What does this Vibrio cytoplasmic protein want from a minibinder?

The difficulty with this site is that it is greasy and charged at once. The target here is a cytoplasmic protein from Vibrio, and its strands offer a nonpolar surface that includes Ile34, Pro35, Ile50, Phe52 and Tyr89. Around that surface sit charged residues: Glu48, Glu56 and Asp85 on one side of the ledger, Lys53, Arg128 and Lys131 on the other. A binder has to cover the grease without stranding charges. Everything here, structures and rankings alike, is computed rather than measured, so real binding may behave differently.

Target sequence: MSLQNIKAHLEASDHNWTIGEIEGGLTITNGDGIPAHLVLTENQMIIETILFKESEIKDVAQFDDLMMQAQKGLPLTSVGKSEIDGTKYYVAFGALSSSSILDNVELELVMLFQNVTEILHSSSDFLRETK

The starting design is a 94-residue helical minibinder. Its fourth helix lies along the strands, helix 3 sits near the target's Thr130 and Lys131, and a loop at residues 23 to 25 meets the target's Asp32 and Gly33.

Starting design: MSFSDLSDEEKEELVREIFEADSIGEFSESALEIIENMTEEEFEEFEDAVDELMEEYGEDDEEVRKRGKYARMYVLLYLLSYKLFPKRAAQRLQ

The two are predicted to dock like this:
Amino acid sequence: MSLQNIKAHLEASDHNWTIGEIEGGLTITNGDGIPAHLVLTENQMIIETILFKESEIKDVAQFDDLMMQAQKGLPLTSVGKSEIDGTKYYVAFGALSSSSILDNVELELVMLFQNVTEILHSSSDFLRETK
Amino acid sequence: MSFSDLSDEEKEELVREIFEADSIGEFSESALEIIENMTEEEFEEFEDAVDELMEEYGEDDEEVRKRGKYARMYVLLYLLSYKLFPKRAAQRLQ
């Protein structure tokens, strides 16, 4: 499986996704403008959307407990936290075998985009106020 | 072009475009370019402008408050993705 084969398959799909290239991966943006990235390693393919900073959440302990329970209801998507340059972010992601068939990669993205929309809607009441 | 370089009228037009959109896919190319180059300070200025627009539409209205939250979330989601994807990909490759 190569990034070029994945890119060609996704570009040929009926989803109207915009596909870009980054070093070691692809970027995928759906028709609603939601972005994801795909990274292919030796054994694993990760498809991920960065959601928001941990600091945007009013009560992190409460939100983490709720999300740990709720994410089991997100088909093909998990939620985690990642630290980038000292800042923690929530991420929605799927992990696939690097030898997954191309139709499964496509399905993972479809489900990720749908789940990201659901997460953003359900998380809005947990975000801290700007003022 | 950055958000802070815009005139007050241009800032208001941009904020209204984003506030009234139903998705990031409705944002113009010029809006996306400005968003991807925003600093933290410019994002805070954007948030203040969203709050001012909410007052204009009636901030007691549930739909208006919902749109204000979504405007911030969509801009932040796009901004973070654009700035962080290369770094995130590099982390996973190591």
């Amino acid at each position: 499986m190569s990034l070029q084969n994945i890119k060609a398959h996704l570009e040929a799909s009926d989803h109207n996704w915009t596909i870009g290239e980054i070093e070691g991966g692809l970027t995928i943006t759906n028709g609603d403008g939601i972005p994801a990235h795909l990274v292919l390693t030796e054994n694993q393919m990760i498809i991920e959307t960065i959601l928001f900073k941990e600091s945007e959440i009013k009560d992190v302990a409460q939100f983490d407990d709720l999300m740990m329970q709720a994410q089991k209801g997100l088909p093909l998507t998990s939620v985690g936290k990642s630290e980038i340059d000292g800042t923690k972010y929530y991420v929605a992601f799927g992990a696939l075998s690097s030898s997954s068939i191309l139709d499964n990669v496509e399905l993972e993205l479809v489900m990720l985009f749908q789940n990201v929309t659901e997460i953003l809607h359900s998380s809005s009441d947990f975000l801290r106020e700007t003022k | 072009m950055s958000f802070s370089d815009l005139s007050d009228e241009e800032k208001e037009e941009l904020v209204r475009e984003i506030f009234e959109a139903d998705s990031i896919g409705e944002f113009s190319e010029s809006a996306l370019e400005i968003i991807e180059n925003m600093t933290e300070e410019e994002f805070e200025e954007f948030e203040d402008a969203v709050d001012e627009l909410m007052e204009e539409y009636g901030e007691d209205d549930e739909e208006v408050r919902k749109r204000g939250k979504y405007a911030r979330m969509y801009v932040l989601l796009y901004l973070l993705s654009y700035k962080l994807f290369p770094k995130r990909a590099a982390q996973r490759l190591q």

The first variant makes two swaps on helix 4: aspartate in place of Leu80, which touches the target's Phe52 and Tyr89, and arginine in place of Gln91, whose side chain hydrogen-bonds to the backbone of the target's Glu83. It ranks worse, so the starting design remains the working design. The model settles on no clear placement for either new side chain. A likely factor is the aspartate, which puts a charge where a nonpolar residue faced two aromatic ones.

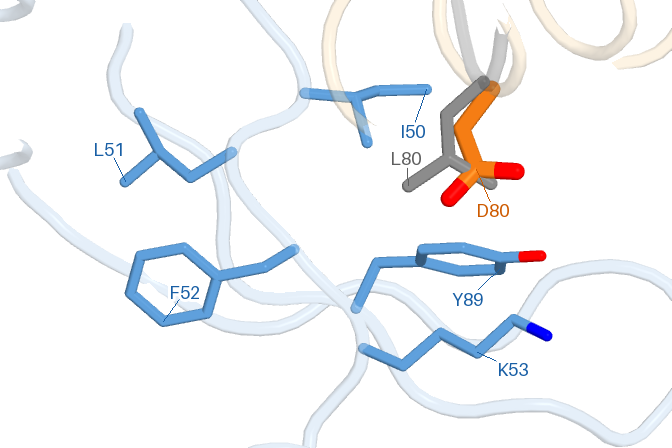
Aspartate in place of Leu80, near the target's Phe52 and Tyr89; the old side chain is gray, the new one orange and the target's residues blue. Throughout, dashed lines are the polar contacts of just the one model drawn; the description keeps to bonds found in a majority of the models.

Next, glutamine in place of Met73 and valine in place of Leu77, both on helix 4. Met73 touches the target's Leu120, Ser124 and Leu127; Leu77 touches Ile34, Pro35 and Leu120. This variant comes out far behind in the prediction and is dropped. Neither new residue gets a dependable position, so the swaps can't be judged separately. Polar glutamine facing two leucines is one plausible cause.

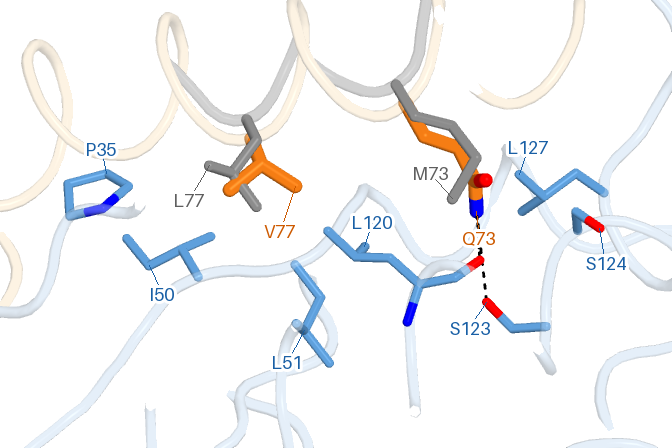
Glutamine in place of Met73 and valine in place of Leu77, with the target's Pro35, Leu120, Ser124 and Leu127 among the residues drawn.

Another pair: threonine in place of Ser23, a loop residue touching the target's Asp32, and isoleucine in place of Arg88 on helix 4. Arg88 contacts the target's His37, Glu48 and Ile84, with a salt bridge to Glu48 and a hydrogen bond to Ser82. The variant ranks better and becomes the working design. Thr23 keeps the Asp32 contact, while Ile88 gives up both polar links and rests against His37, Ile50 and Ile84. Perhaps a nonpolar side chain suits those two isoleucines better, though the pair was only tested together.

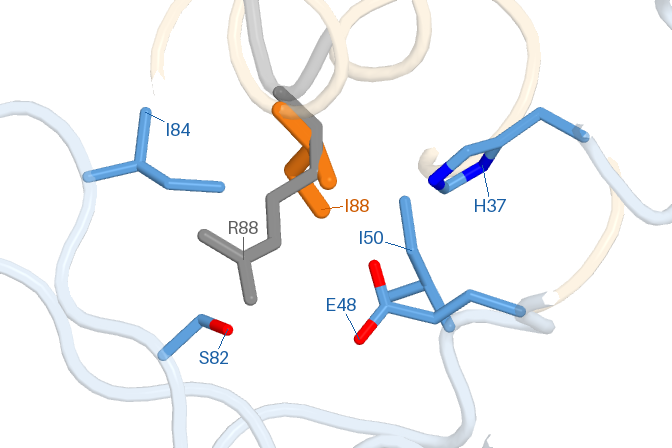
Isoleucine in place of Arg88, with the target's His37, Glu48, Ile50, Ser82 and Ile84.

Position 73 comes up again, now alone: leucine in place of Met73, which still faces the target's Leu120, Ser124 and Leu127. This one comes out ahead in the prediction, and the working design now carries Leu73. The new side chain touches Phe52, Leu120 and Leu127. It stays nonpolar among nonpolar neighbors, which probably helps.

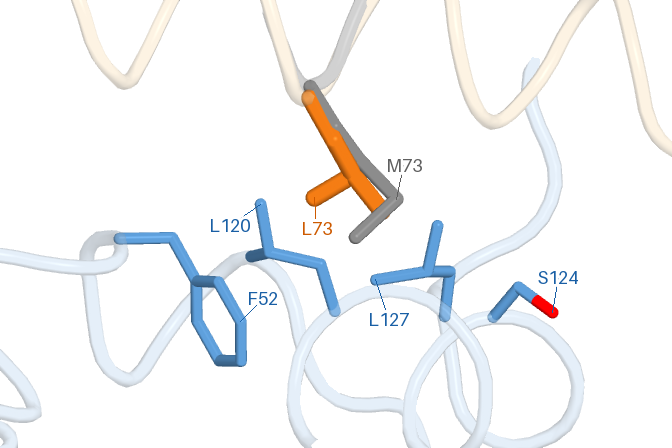
Leucine in place of Met73, with the target's Phe52, Leu120, Ser124 and Leu127.

The following variant has aspartate in place of Glu47 on helix 3 and glutamate in place of Gln91. Glu47 forms a salt bridge with the target's Arg128 despite sitting near the like-charged Glu56; Gln91 still bonds to the backbone of Glu83. The result ranks far worse, and the working design stands. Asp47 touches Thr130 but loses the salt bridge, and Glu91 makes only faint contact with Glu83 and Ile84. The shorter acid at 47 may not reach Arg128, but the acid at 91 could share the blame.

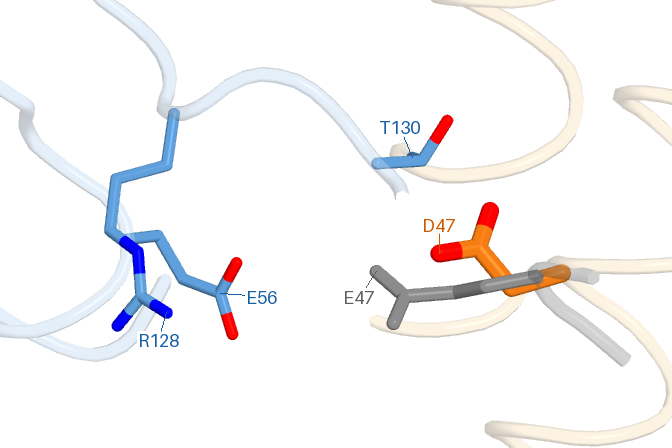
Aspartate in place of Glu47, with the target's Glu56, Arg128 and Thr130.

What about proline in place of Glu47, as a single swap? The residue it replaces is the same one, paired with the target's Arg128. It falls far behind in the prediction and isn't kept. No reliable placement emerges for Pro47. Proline carries no charge to pair with Arg128 and fits poorly within a helix, which likely explains the drop.

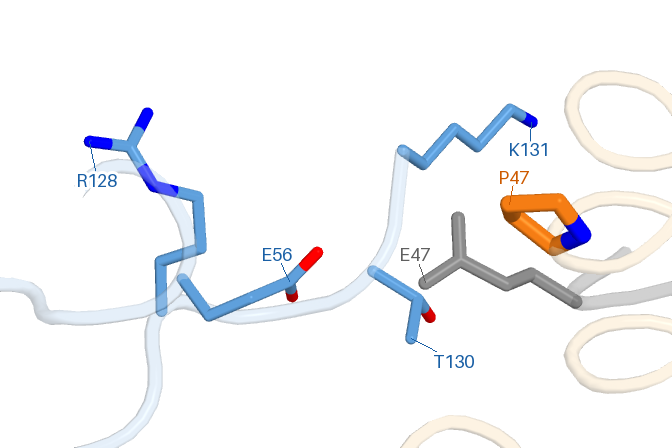
Proline in place of Glu47, with the target's Glu56, Arg128, Thr130 and Lys131.

Still on helix 3, one variant puts leucine in place of Asp51, which hydrogen-bonds to the target's Thr130. It ranks far worse, leaving the working design unchanged. Leu51 lies against Lys131, and elsewhere the binder's Leu73 loses Phe52 and its Leu77 loses Ile34. Leucine's side chain can't hydrogen-bond, so the lost link to Thr130 is a reasonable suspect.

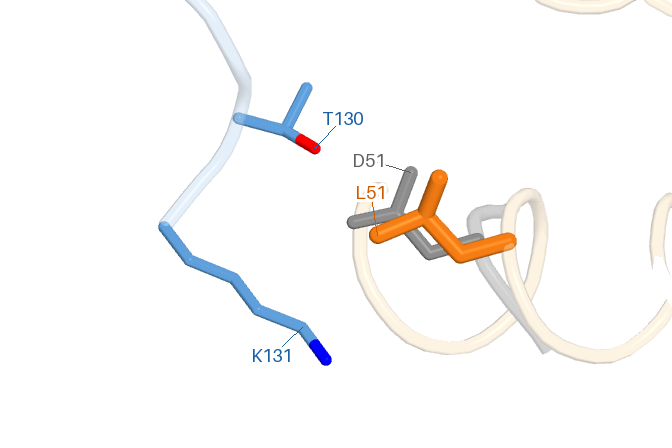
Leucine in place of Asp51, with the target's Thr130 and Lys131.

Now a triple: proline in place of Ile24, alanine in place of Lys87 and tyrosine in place of Ile88. Ile24 makes a backbone-to-backbone hydrogen bond with the target's Asp32 and touches Gly33. Lys87 touches Ile84 and pairs with Asp85, and Ile88 sits on His37, Ile50 and Ile84. Together they rank worse and are set aside. Tyr88 actually gains contacts, including hydrogen bonds to Glu48 and Ser82, and the binder's Tyr78 picks up Gly33. But Pro24 loses the backbone bond and Ala87 the salt bridge, and those losses may outweigh the gains.

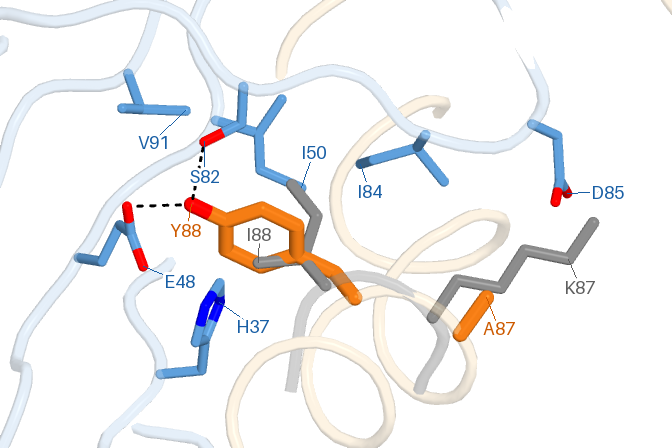
Tyrosine in place of Ile88 and alanine in place of Lys87, with the target's His37, Glu48, Ser82, Ile84 and Asp85 among the residues drawn.

Aspartate in place of Ile24 comes with leucine in place of Arg72 on helix 4. Ile24 holds the same Asp32 and Gly33 contacts as before, and Arg72 rests on the target's Thr130. The variant lands far behind in the prediction, and the working design stays put. Neither new residue is placed with any certainty. An aspartate beside the target's own Asp32 invites charge repulsion, though the swap at 72 may also matter.

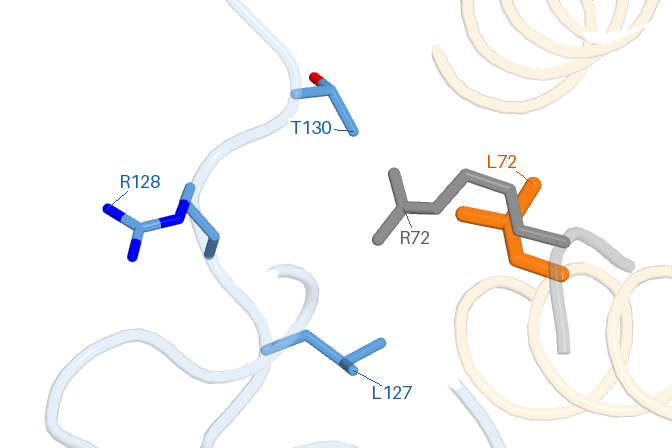
Leucine in place of Arg72, with the target's Leu127, Arg128 and Thr130.

Three aromatic swaps on helix 4 follow: phenylalanine in place of Leu76, tyrosine in place of Leu77 and tyrosine in place of Arg92. The old residues touch, in turn, the target's Glu56; its Ile34 and Pro35; and its Val39 and Ile46, with Arg92 also salt-bridged to Glu48. As a set they rank far worse and go no further. The model can't position any of the three with confidence. Rings bulkier than the two leucines may simply not fit.

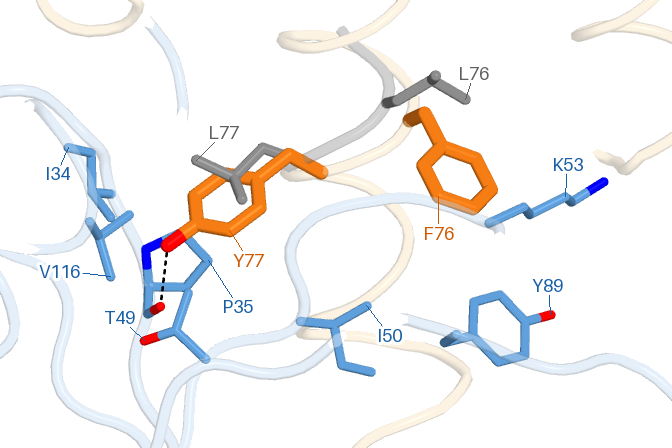
Tyrosine in place of Leu77 and phenylalanine in place of Leu76, with the target's Ile34, Pro35, Ile50, Lys53 and Tyr89 among the residues drawn.

In another triple, phenylalanine is in place of Lys69, isoleucine in place of Leu77 and lysine in place of Ile88. Lys69 touches the target's Ser124 and Leu127 and hydrogen-bonds to the backbone of Ser124; Leu77 and Ile88 keep the contacts already described. It comes out far behind, so nothing carries over. All three placements are uncertain. Lysine at 88 returns a charge to a nonpolar spot, but the trio can't be untangled.

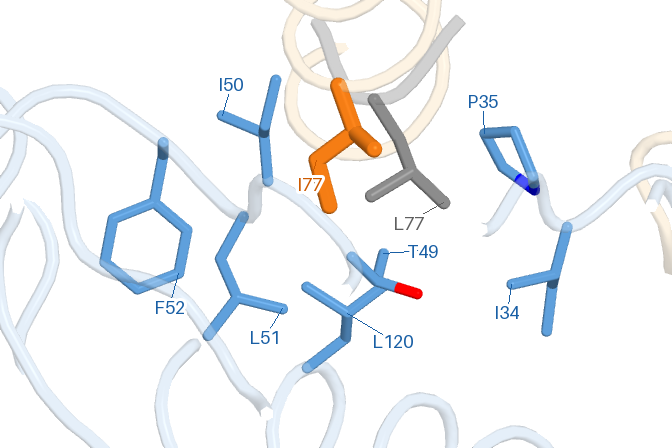
Isoleucine in place of Leu77, with the variant laid onto the earlier design's pose and the target's Ile34, Pro35, Leu51 and Leu120 among the residues drawn.

Consider methionine in place of Tyr70 with glutamine in place of Leu76. Tyr70 touches the target's His121 and Ser124, and Leu76 touches only Glu56. This pair ranks far better, and both swaps enter the working design. Met70 meets Leu120 and His121. Gln76 contacts Phe52 and Glu56, and its side chain hydrogen-bonds to Glu56 and to the backbone of Lys53. The binder's Lys66 also gains His121 and Ser124, while Leu77 loses Ile34. A polar, uncharged side chain seems well suited to position 76, though Met70 may deserve part of the credit.

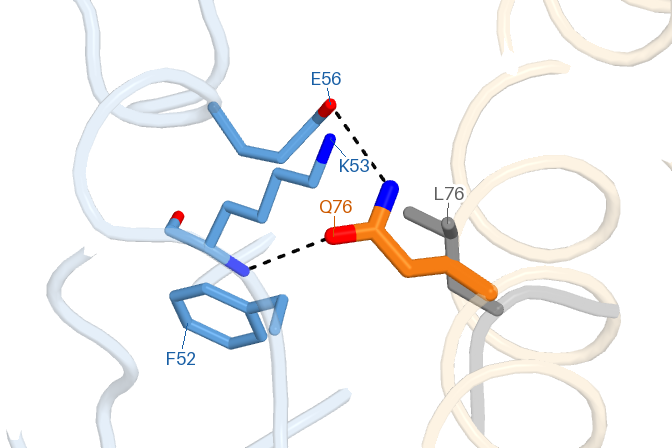
Glutamine in place of Leu76, with the target's Phe52, Lys53 and Glu56.

Lysine in place of Glu36, on helix 2, reverses a charge at a residue with no steady contact to the target. The prediction barely distinguishes it from the working design, which stays as it is. Lys36 has no steady contact either, which fits the flat result.

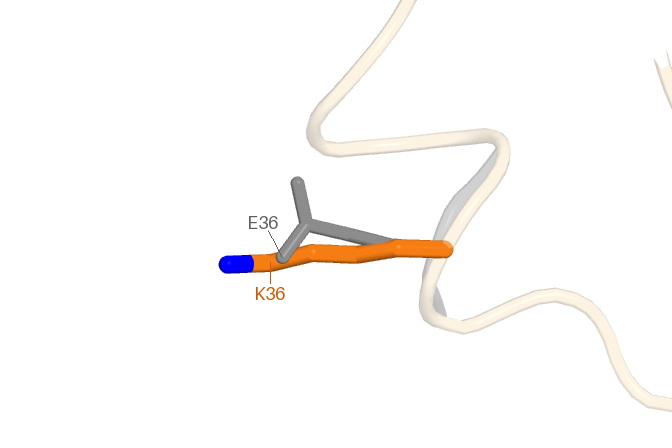
Lysine in place of Glu36, with no target residue close enough to be drawn.

The next triple has alanine in place of Gly25, valine in place of Leu77 and isoleucine in place of Ala89. Gly25 makes a backbone-to-backbone hydrogen bond with the target's Asp32, Leu77 touches Pro35 and Leu120, and Ala89 only grazes Ile22 and Val39. The variant ranks better and becomes the working design. Ala25 keeps its bond and adds contact with Asp32, Val77 reaches Pro35, Leu51 and Leu120, and Ile89 covers Ile22, Gly24, His37 and Val39. The binder's Pro86 also gains Ile22. The larger nonpolar residue at 89 probably contributes, but no variant isolates it.

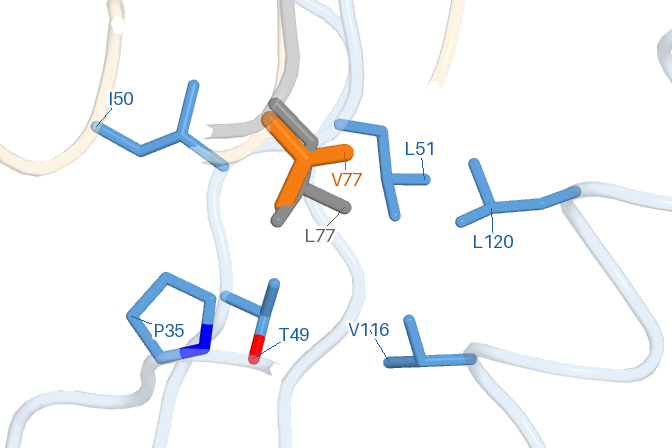
Valine in place of Leu77, with the target's Pro35, Ile50, Leu51 and Leu120 among the residues drawn.

Serine in place of Asp51 revisits helix 3, where the aspartate hydrogen-bonds to the target's Thr130 and touches Lys131. The two designs rank about level, and Asp51 is retained. Ser51 keeps the bond to Thr130 but not the Lys131 contact, while the binder's Ile24 gains Ile34. Keeping a hydrogen-bonding side chain may be what matters here.

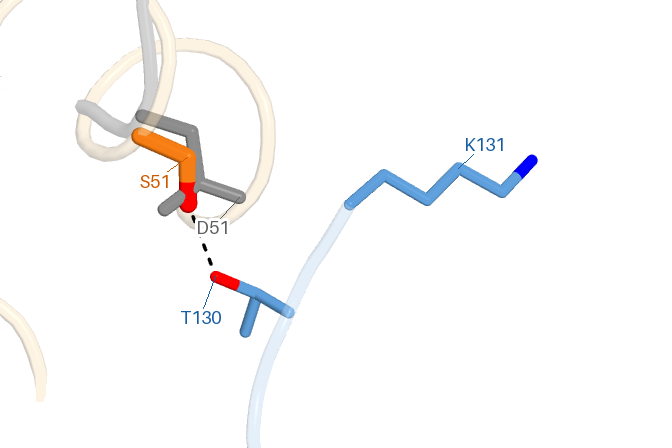
Serine in place of Asp51, with the target's Thr130 and Lys131.

Glutamine in place of Ile24, leucine in place of Lys66 and leucine in place of Gln76 go in together. Ile24 has its usual loop contacts. Lys66 hydrogen-bonds to Ser124 and to the backbone of His121 on the target; Gln76 touches Phe52 and Glu56 and bonds to the backbone of Lys53. The trio ranks far worse and is rejected. Gln24 preserves the loop contacts, but Leu66 has only weak contact with His121 and Ser124, and Leu76 keeps just Glu56. Neither leucine side chain can replace the lost hydrogen bonds, a likely reason for the fall.

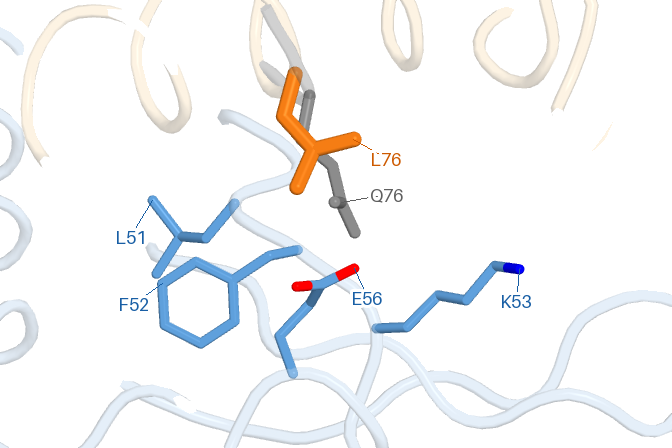
Leucine in place of Gln76, with the target's Leu51, Phe52, Lys53 and Glu56.

Finally, lysine in place of Ala25 joins phenylalanine in place of Leu84 on helix 4. Ala25 bonds to and touches the target's Asp32; Leu84 touches Ile84 and Tyr89. The pair comes out behind in the prediction, and the working design holds. Lys25 keeps the backbone bond and adds Gly31, and Phe84 adds Thr87. The binder's Leu80 trades Tyr89 for Lys53. The contacts don't really explain the lower rank.

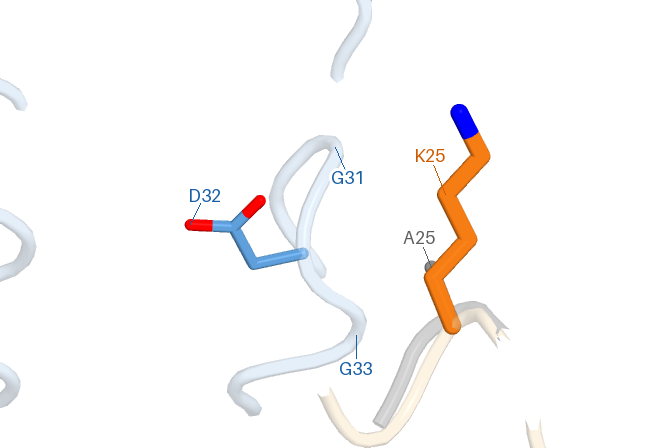
Lysine in place of Ala25, with the target's Gly31, Asp32 and Gly33.

The best design overall is therefore the one that gained Ala25, Val77 and Ile89, on top of Thr23, Ile88, Leu73, Met70 and Gln76. It ranks far better than the starting design.

Best design: MSFSDLSDEEKEELVREIFEADTIAEFSESALEIIENMTEEEFEEFEDAVDELMEEYGEDDEEVRKRGKMARLYVQVYLLSYKLFPKIIAQRLQ

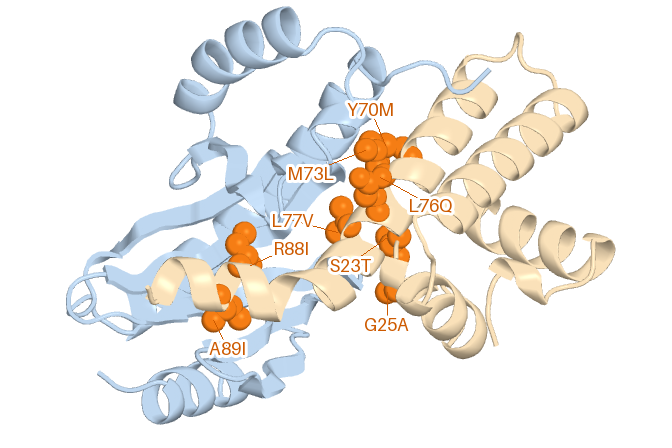
The whole complex, with the target pale blue, the binder pale orange and the side chains that differ from the start shown as orange spheres.

So what do the predictions favor? Along the middle of helix 4, nonpolar side chains of moderate size: leucine at 73, the clearest case since it was tested alone, with valine at 77 and leucine at 80 facing the target's Pro35, Phe52, Leu120 and Tyr89. Isoleucine at 88 and 89 extends that cover over His37, Ile50 and Val39, though both arrived with other swaps. Charge at 80 or bulky rings at 76 and 77 look unwise, again from combined variants.

Around that core, polar groups need partners. Glutamine at 76 and lysine at 66 supply side-chain hydrogen bonds, and Arg92 pairs with the target's Glu48. On helix 3, keep glutamate at 47 for Arg128, with proline there clearly disfavored, and keep a hydrogen-bonding residue at 51, where aspartate and serine do equally well and leucine does badly. In the loop, preserve the backbone bonds to Asp32 and be wary of proline or aspartate at 24. Position 36 seems free to vary.